# Reading a minibinder's interface with a phage chaperone-like protein

The target is a phage tail assembly chaperone-like domain-containing protein from Pseudomonas. The starting design is a 91-residue minibinder with four helices, and it has no reliably predicted position on the target. All structures and outcomes here are computed rather than measured.

Target sequence: MFTVLSVREPAYAADGKCITLQVTFDGMGEIPFTASADDTEEHGRLIHASALAGEYGDIADYKAPAYTAVQLEAIARDWRDNEINSSQWLIERHRDELEAGASTSLVDFKYSELQDYRKYLRDWPTVAGFPNDITKPVAPDWLAAEIEKY

Starting design: MSREELKRRVLIHLEKLKNNLANEPYSFLEVDILVKEVEEVDFDDIEEINKILEKIKEFLEELSINPMLAIAIAENYISFVRLIEEVKEEQ

Structure prediction before any mutation:
């Protein structure tokens, strides 16, 4: 199905096993491609073997993607939104339990920690140094386990 | 094909896709979410298998609306559709 016309710029992927390349396939032009010894397609297994054999030149070391400041901010905002959204049901459950006069699933101090975390998440884009990792909100240590219960 | 082998092949497809989307941060995050979903699927349940495979196919189709992404993932899409067809033939 995919006829290889040329290959350039082999580099190791983060796992140290897959090889990323720029491959020109007949009828498709040059596209990014990731070759693996375990590829389900023959062309992927052949490109991987050929790269290791040196047929496309030296294989570069893995280089993590370089993102612009705008892209890094967008990634951070998306992560923040997901954290706020994934924890919303815990807020709603606590409120519903209080209104029903029931004992709450989260003790009051944990609920307060969750509210503080969510406030920090909402305000994070306004913090000096956003989105540097040192400014990133830190979740309460119990939060992940509580979410996984359900 | 065994259900353990199918899961392994789906995860390989997603890892390849993630590497090809390294410069597309929103799409990169979405692939991480899909990987976690695949890890939680009961691969003894054919309905769960079909749902996750269709969800991944729909994700690839959504990426393809952008012509530059369509080019970048063309091989991923065609190869994944062939996996889906293979799975359906075994059902």
């Amino acid at each position: 199905m995919f006829t290889v016309l040329s290959v350039r710029e082999p580099a190791y992927a983060a796992d140290g096993k897959c090889i990323t390349l720029q491959v020109t396939f007949d009828g498709m032009g040059e596209i990014p491609f990731t070759a693996s010894a375990d590829d389900t397609e023959e062309h992927g297994r052949l490109i991987h073997a050929s790269a290791l054999a040196g047929e496309y030149g030296d294989i570069a070391d893995y280089k993590a993607p370089a993102y612009t400041a705008v892209q890094l901010e967008a990634i951070a905002r998306d992560w923040r939104d997901n954290e706020i959204n994934s924890s919303q049901w815990l807020i709603e459950r606590h409120r519903d339990e209080l209104e029903a006069g029931a004992s709450t699933s989260l003790v009051d101090f944990k609920y307060s920690e969750l509210q503080d975390y969510r406030k920090y998440l909402r305000d994070w884009p306004t913090v000096a140094g956003f989105p540097n990792d040192i400014t990133k909100p830190v979740a309460p240590d119990w939060l992940a386990a509580e979410i996984e219960k359900y | 094909m065994s259900r353990e082998e199918l899961k392994r092949r789906v995860l390989i497809h997603l890892e390849k896709l993630k590497n090809n989307l390294a410069n597309e941060p929103y799409s990169f995050l979405e692939v991480d979410i899909l990987v976690k979903e695949v890890e939680e699927v009961d691969f003894d349940d054919i309905e769960e298998i079909n749902k996750i495979l269709e969800k991944i196919k729909e994700f690839l189709e959504e990426l393809s609306i952008n012509p530059m992404l369509a080019i970048a993932i063309a091989e991923n899409y065609i190869s994944f559709v062939r996996l889906i067809e293979e799975v359906k033939e075994e059902q």

Each new design is made from the running best and compared with it. Mutations are always in the binder, and target residues are identified as such.

## Helices 1 and 2

Problem: Binder N19 lies in helix 1, with no dependable contacts while the pose is uncertain. How would predicted binding shift if the binder took on N19Y?

Solution: It would probably strengthen a great deal. The complex now has a credible pose, with Y19 resting against target A13, D15, C18 and T34. A broad aromatic ring can probably cover this patch of loop and strand in a way that a small amide cannot. N19Y becomes the running best.

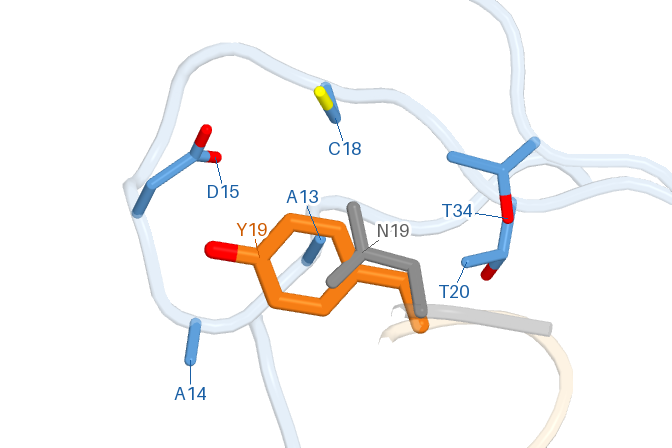
N19Y beside target A13, D15, C18 and T34, with the old side chain in gray, the new one in orange and target residues in blue. Here and below, any dashes link polar atoms that lie close in one sampled model; some don't hold up in repeat predictions, and the text doesn't count them.

Problem: Binder Y26, in helix 2, leans against D78 on a target helix. What is the predicted consequence of Y26E for target engagement?

Solution: Probably stronger engagement. E26 only grazes target A74, so new contacts do not explain the gain. The bulky ring may have been an awkward fit here, making its removal more important than its replacement. Y26E is carried forward.

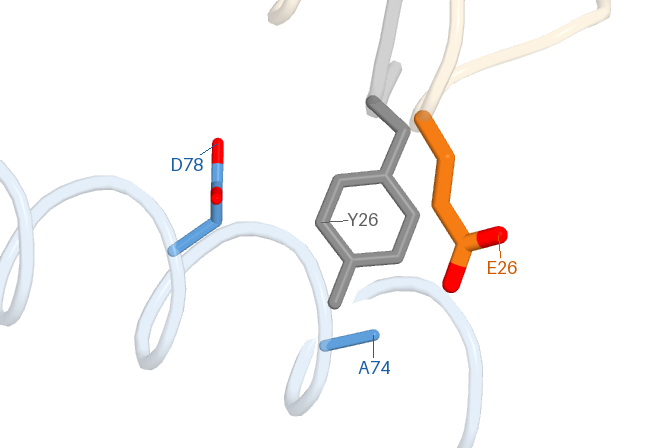
Y26E with target A74 and D78.

## Helix 4 and the target's aromatic residues

Problem: Binder E75, in helix 4, sits against target F2, F33 and H43 and hydrogen-bonds to the histidine. Put plainly, is E75R predicted to help or harm binding?

Solution: It harms predicted binding badly, and the design no longer settles into a trustworthy pose. Glutamate can accept a hydrogen bond from histidine while its short carbon stretch lies against the nearby rings. Arginine is longer, positive and a hydrogen-bond donor, so it probably suits neither the space nor the partner. E75 stays.

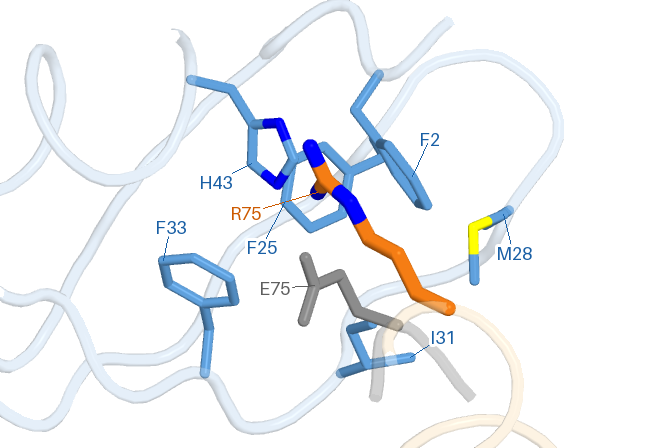
E75R laid onto the earlier design's pose, with target F2, F25, F33 and H43.

## Helix 1 and the loop that follows it

Problem: Binder I12, in helix 1, touches D38 in an acidic target loop. If we swap in I12N, is the binder expected to hold on any differently?

Solution: Not really; the prediction is much as before. N12 hydrogen-bonds to target S36 and the backbone of T40, and also rests against T40. Meanwhile, binder K16 loses its contact with target F33. An amide suits this polar loop, but the gains may simply offset the losses. The running best keeps I12.

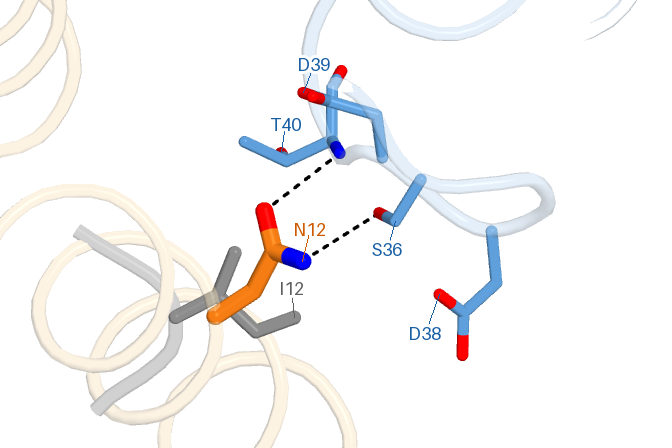
I12N with target S36, D38, D39 and T40.

Problem: Binder A22, in the loop after helix 1, reaches the target through a backbone hydrogen bond to Y67. After the A22E mutation, does predicted binding go down?

Solution: No, it goes up instead. E22 keeps the backbone bond, lies along target Y62 and P65, and adds a hydrogen bond to Y62. The longer side chain appears to reach a surface that alanine cannot, with a carboxylate well suited to a tyrosine hydroxyl. A22E joins the running best.

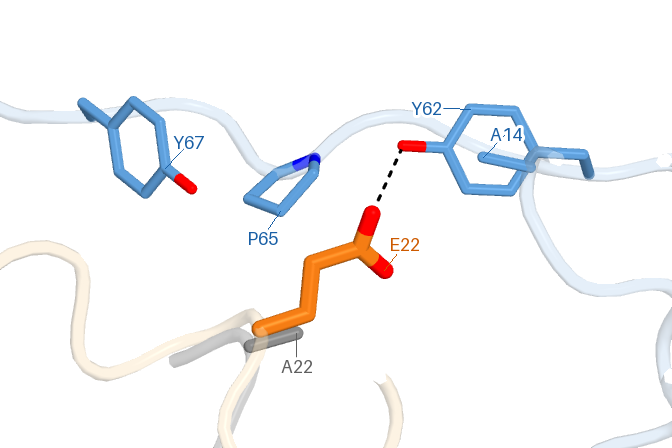
A22E with target Y62, P65 and Y67.

Problem: In the running best, binder I12 still touches target D38, and E26 in helix 2 contacts target A74. How would predicted binding shift with I12N+E26L?

Solution: It would probably strengthen. N12 again bonds to target S36 and the T40 backbone, while L26 lies against both A74 and D78. More of helix 1 engages too: binder R8 forms a salt bridge with target D38, R9 hydrogen-bonds to T40, and H13 touches T40. Binder L29 and I78 lose their contacts with target I75 and M28, respectively.

Leucine may offer nonpolar contact without tyrosine's bulk or glutamate's charge near target D78. Still, E26L is never tested alone, and the neutral I12N result comes from a binder without E22, so the credit belongs to the pair. Both mutations are carried forward.

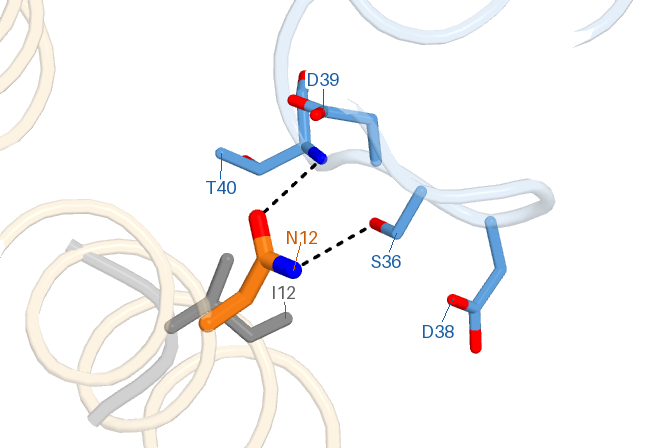
The I12N mutation of I12N+E26L, with target S36, D38, D39 and T40.

Problem: Binder R9, in helix 1, rests against target T40 and hydrogen-bonds to it. What should we expect R9Q to do to target engagement?

Solution: Engagement is predicted to weaken. Q9 still touches T40, but the hydrogen bond is gone. Arginine's reach probably matters, and its positive charge may also suit a loop containing target D38, D39 and E41. R9 stays.

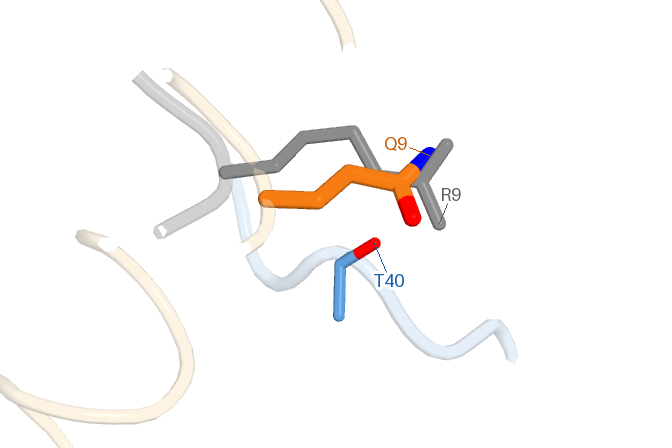
R9Q with target T40.

Problem: Binder K16, in helix 1, contacts target T34 and D39, forming a salt bridge with the latter. Binder E22 touches target Y62 and P65 and hydrogen-bonds to Y62 and Y67. Is K16R+E22Q predicted to help or harm binding?

Solution: It harms predicted binding severely, although both swaps look conservative. R16 keeps lysine's contacts, but Q22 retains only the backbone bond to target Y67. Elsewhere, binder R8 loses its salt bridge with target D38, R9 loses its hydrogen bond to T40, and H13 loses touch with T40.

New contacts do appear: binder R9 pairs with target E41, N12 gains a hydrogen bond to T40, and I71 meets target I31. Losing the Y62 contact and rearranging helix 1 could both be costly, but neither mutation can be blamed alone. The running best is unchanged.

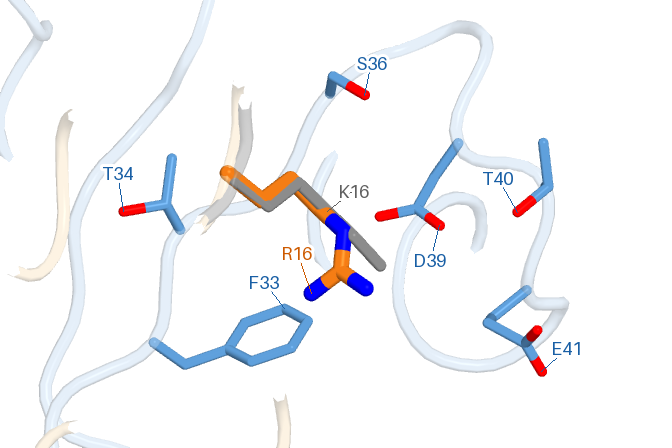
The K16R mutation of K16R+E22Q, with target T34, S36, D39, T40 and E41.

## Helices 3 and 4, and position 19 in helix 1

Problem: Binder S64, in helix 3, has no consistent contact with the target. If we swap in S64A, does the modelled hold change?

Solution: Not really. A64 also stays clear of the target, so removing the hydroxyl presumably costs the interface nothing. The mutation is not kept.

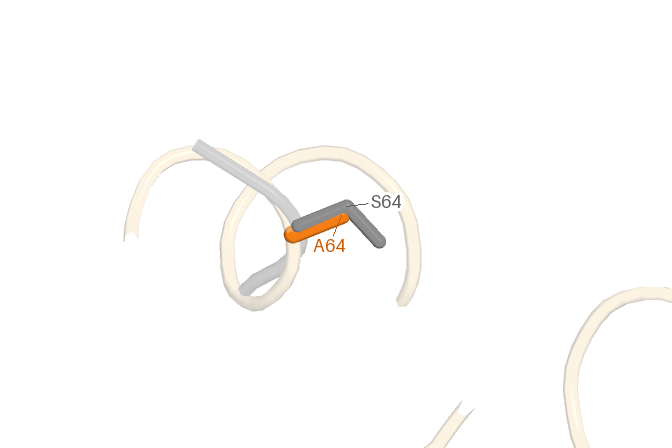
S64A, with no target residue near enough to draw.

Problem: Binder Y19 covers target A13, D15, C18 and T34. After Y19N restores the starting residue, does predicted binding go down?

Solution: Yes, it goes down. N19 touches only T34. Further along helix 1, binder R8 loses its salt bridge with target D38, and N12 loses its hydrogen bond to S36. The ring therefore seems to steady the helix as well as cover its own patch. A pose survives with asparagine this time, perhaps supported by the other accumulated mutations. Y19 stays.

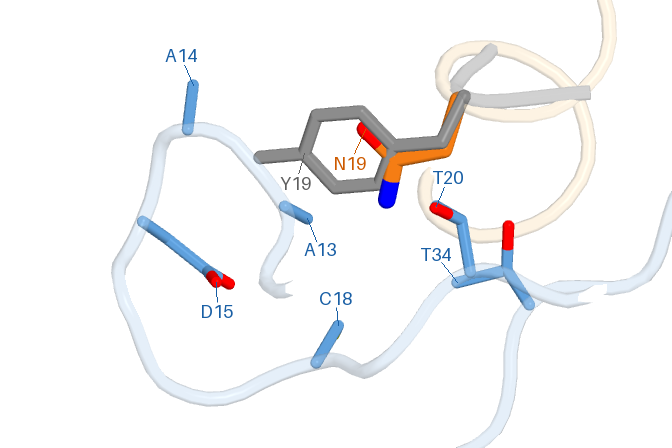
Y19N with target A13, D15, C18 and T34.

Problem: Binder V81 lies in helix 4 and makes no lasting target contact. How would predicted binding shift if the binder took on V81E?

Solution: It would probably not shift. E81 finds no regular partner either, and the added charge is likely too far from the target to matter. The running best keeps V81.

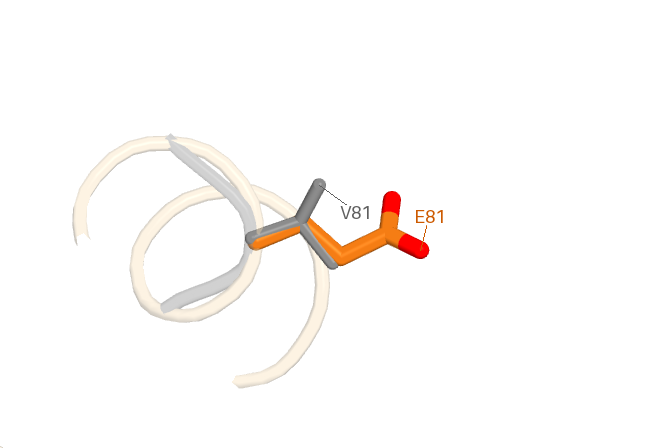
V81E, with no target residue close enough to show.

Problem: Binder I52, in helix 3, is also out of regular contact with the target. What is the predicted consequence of I52L for engagement?

Solution: Probably no change. L52 remains outside the interface, and exchanging similar hydrophobic side chains presumably leaves the binding face intact. I52 is retained.

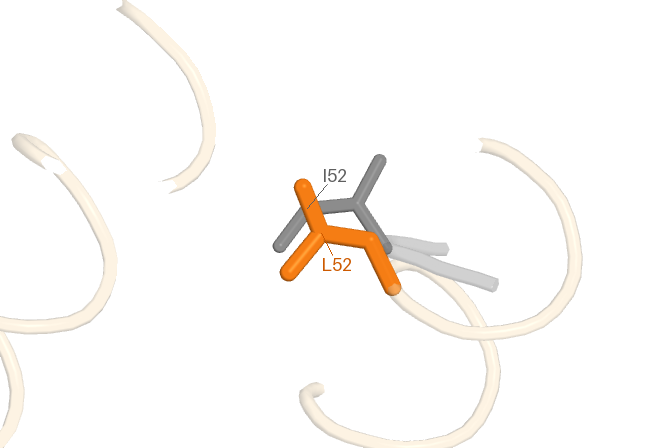
I52L, with no target residue within drawing range.

## Helices 1, 2 and 4 around the interface

Problem: Binder I33, in helix 2, has no persistent target partner. Is I33K predicted to help or harm binding?

Solution: Neither, really. K33 makes a salt bridge with target D78 and a hydrogen bond to N82, and binder L29 regains contact with target I75. These additions bring no clear benefit, perhaps because polar partners at an exposed edge are already well served by water. The mutation is not carried forward.

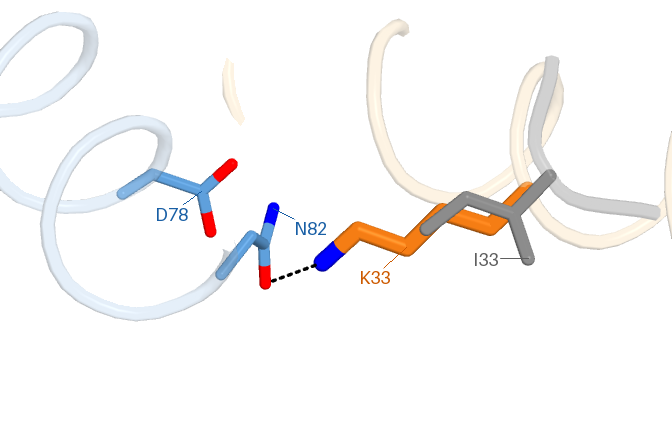
I33K with target D78 and N82.

Problem: Binder A72, in helix 4, rests against P32 on a target strand. If we swap in A72Y, is the binder expected to hold on any differently?

Solution: Not really; the prediction stays about level. Y72 touches the same proline, and binder Y19 picks up a contact with target A14. There seems to be room for a ring here, but little extra surface for it to cover. A72 stays.

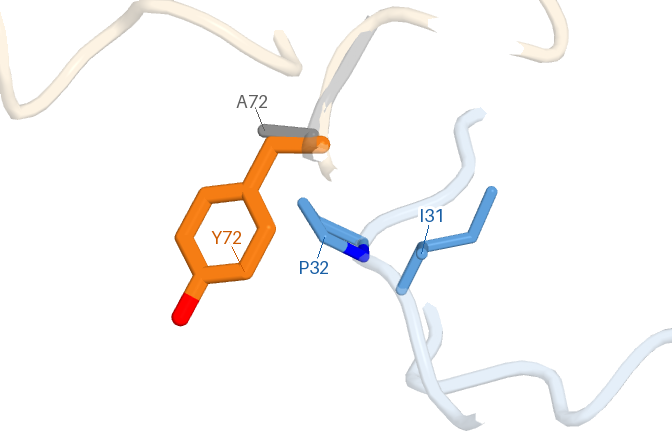
A72Y with target I31 and P32.

Problem: Binder R9 touches and hydrogen-bonds to target T40, while P25, in helix 2, nestles against target Y67, Q71 and I75. After R9T+P25K, does predicted binding go down?

Solution: Yes, it drops sharply, and no reliable pose remains. Threonine may be too short to do arginine's job, consistent with the R9Q result. Lysine replaces a compact, rigid ring with a flexible, charged chain on a largely nonpolar patch. Either could contribute, and this design cannot separate them. Neither is kept.

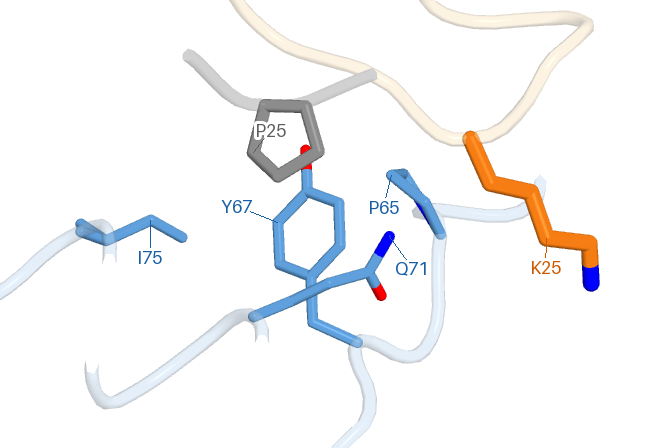
The P25K mutation of R9T+P25K laid onto the earlier design's pose, with target P65, Y67, Q71 and I75.

## What this target wants from a binder

The best design overall is the start plus I12N+N19Y+A22E+Y26L, with the leucine arriving by way of glutamate. It is predicted to bind far better than the start, and its modelled interface is well defined.

Final design: MSREELKRRVLNHLEKLKYNLENEPLSFLEVDILVKEVEEVDFDDIEEINKILEKIKEFLEELSINPMLAIAIAENYISFVRLIEEVKEEQ

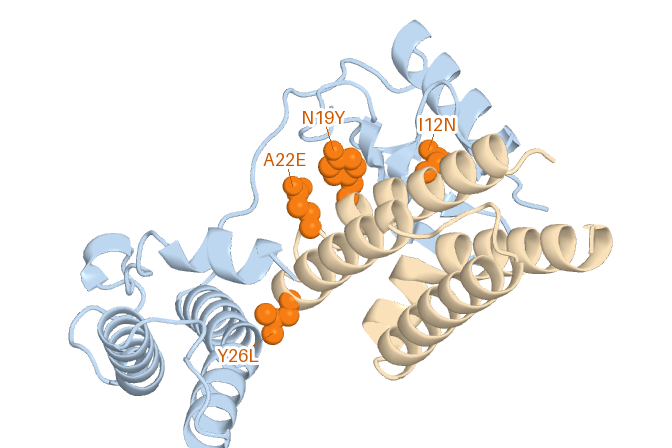
The final complex, with the target in pale blue, the binder in pale orange and side chains that differ from the start as orange spheres.

Along binder helix 1, the predictions favor an aromatic ring at position 19, covering target A13, D15, C18 and T34. Toward the target's acidic loop, they favor a long, positive side chain at position 9. Binder R8 and K16 supply salt bridges to target D38 and D39, while N12 and N20 hydrogen-bond around target T34 to T40, though none of these is shown to help on its own.

Beyond helix 1, the predictions favor glutamate at binder position 22, reaching target Y62 and P65, and keeping glutamate at 75, beside target F2, F25, F33 and H43. Against the target helix, the favored design has compact, nonpolar P25 and L26, although the evidence for each comes from paired mutations.

The predictions argue against arginine at 75, asparagine at 19, glutamine at 9, tyrosine at 26, and the combinations K16R+E22Q and R9T+P25K. The mutations tried at 33, 52, 64, 72 and 81 make little difference, even where they add contacts. What the predictions favor is a well-seated helix 1, supported by side chains that match the target's neighboring patches in size and charge.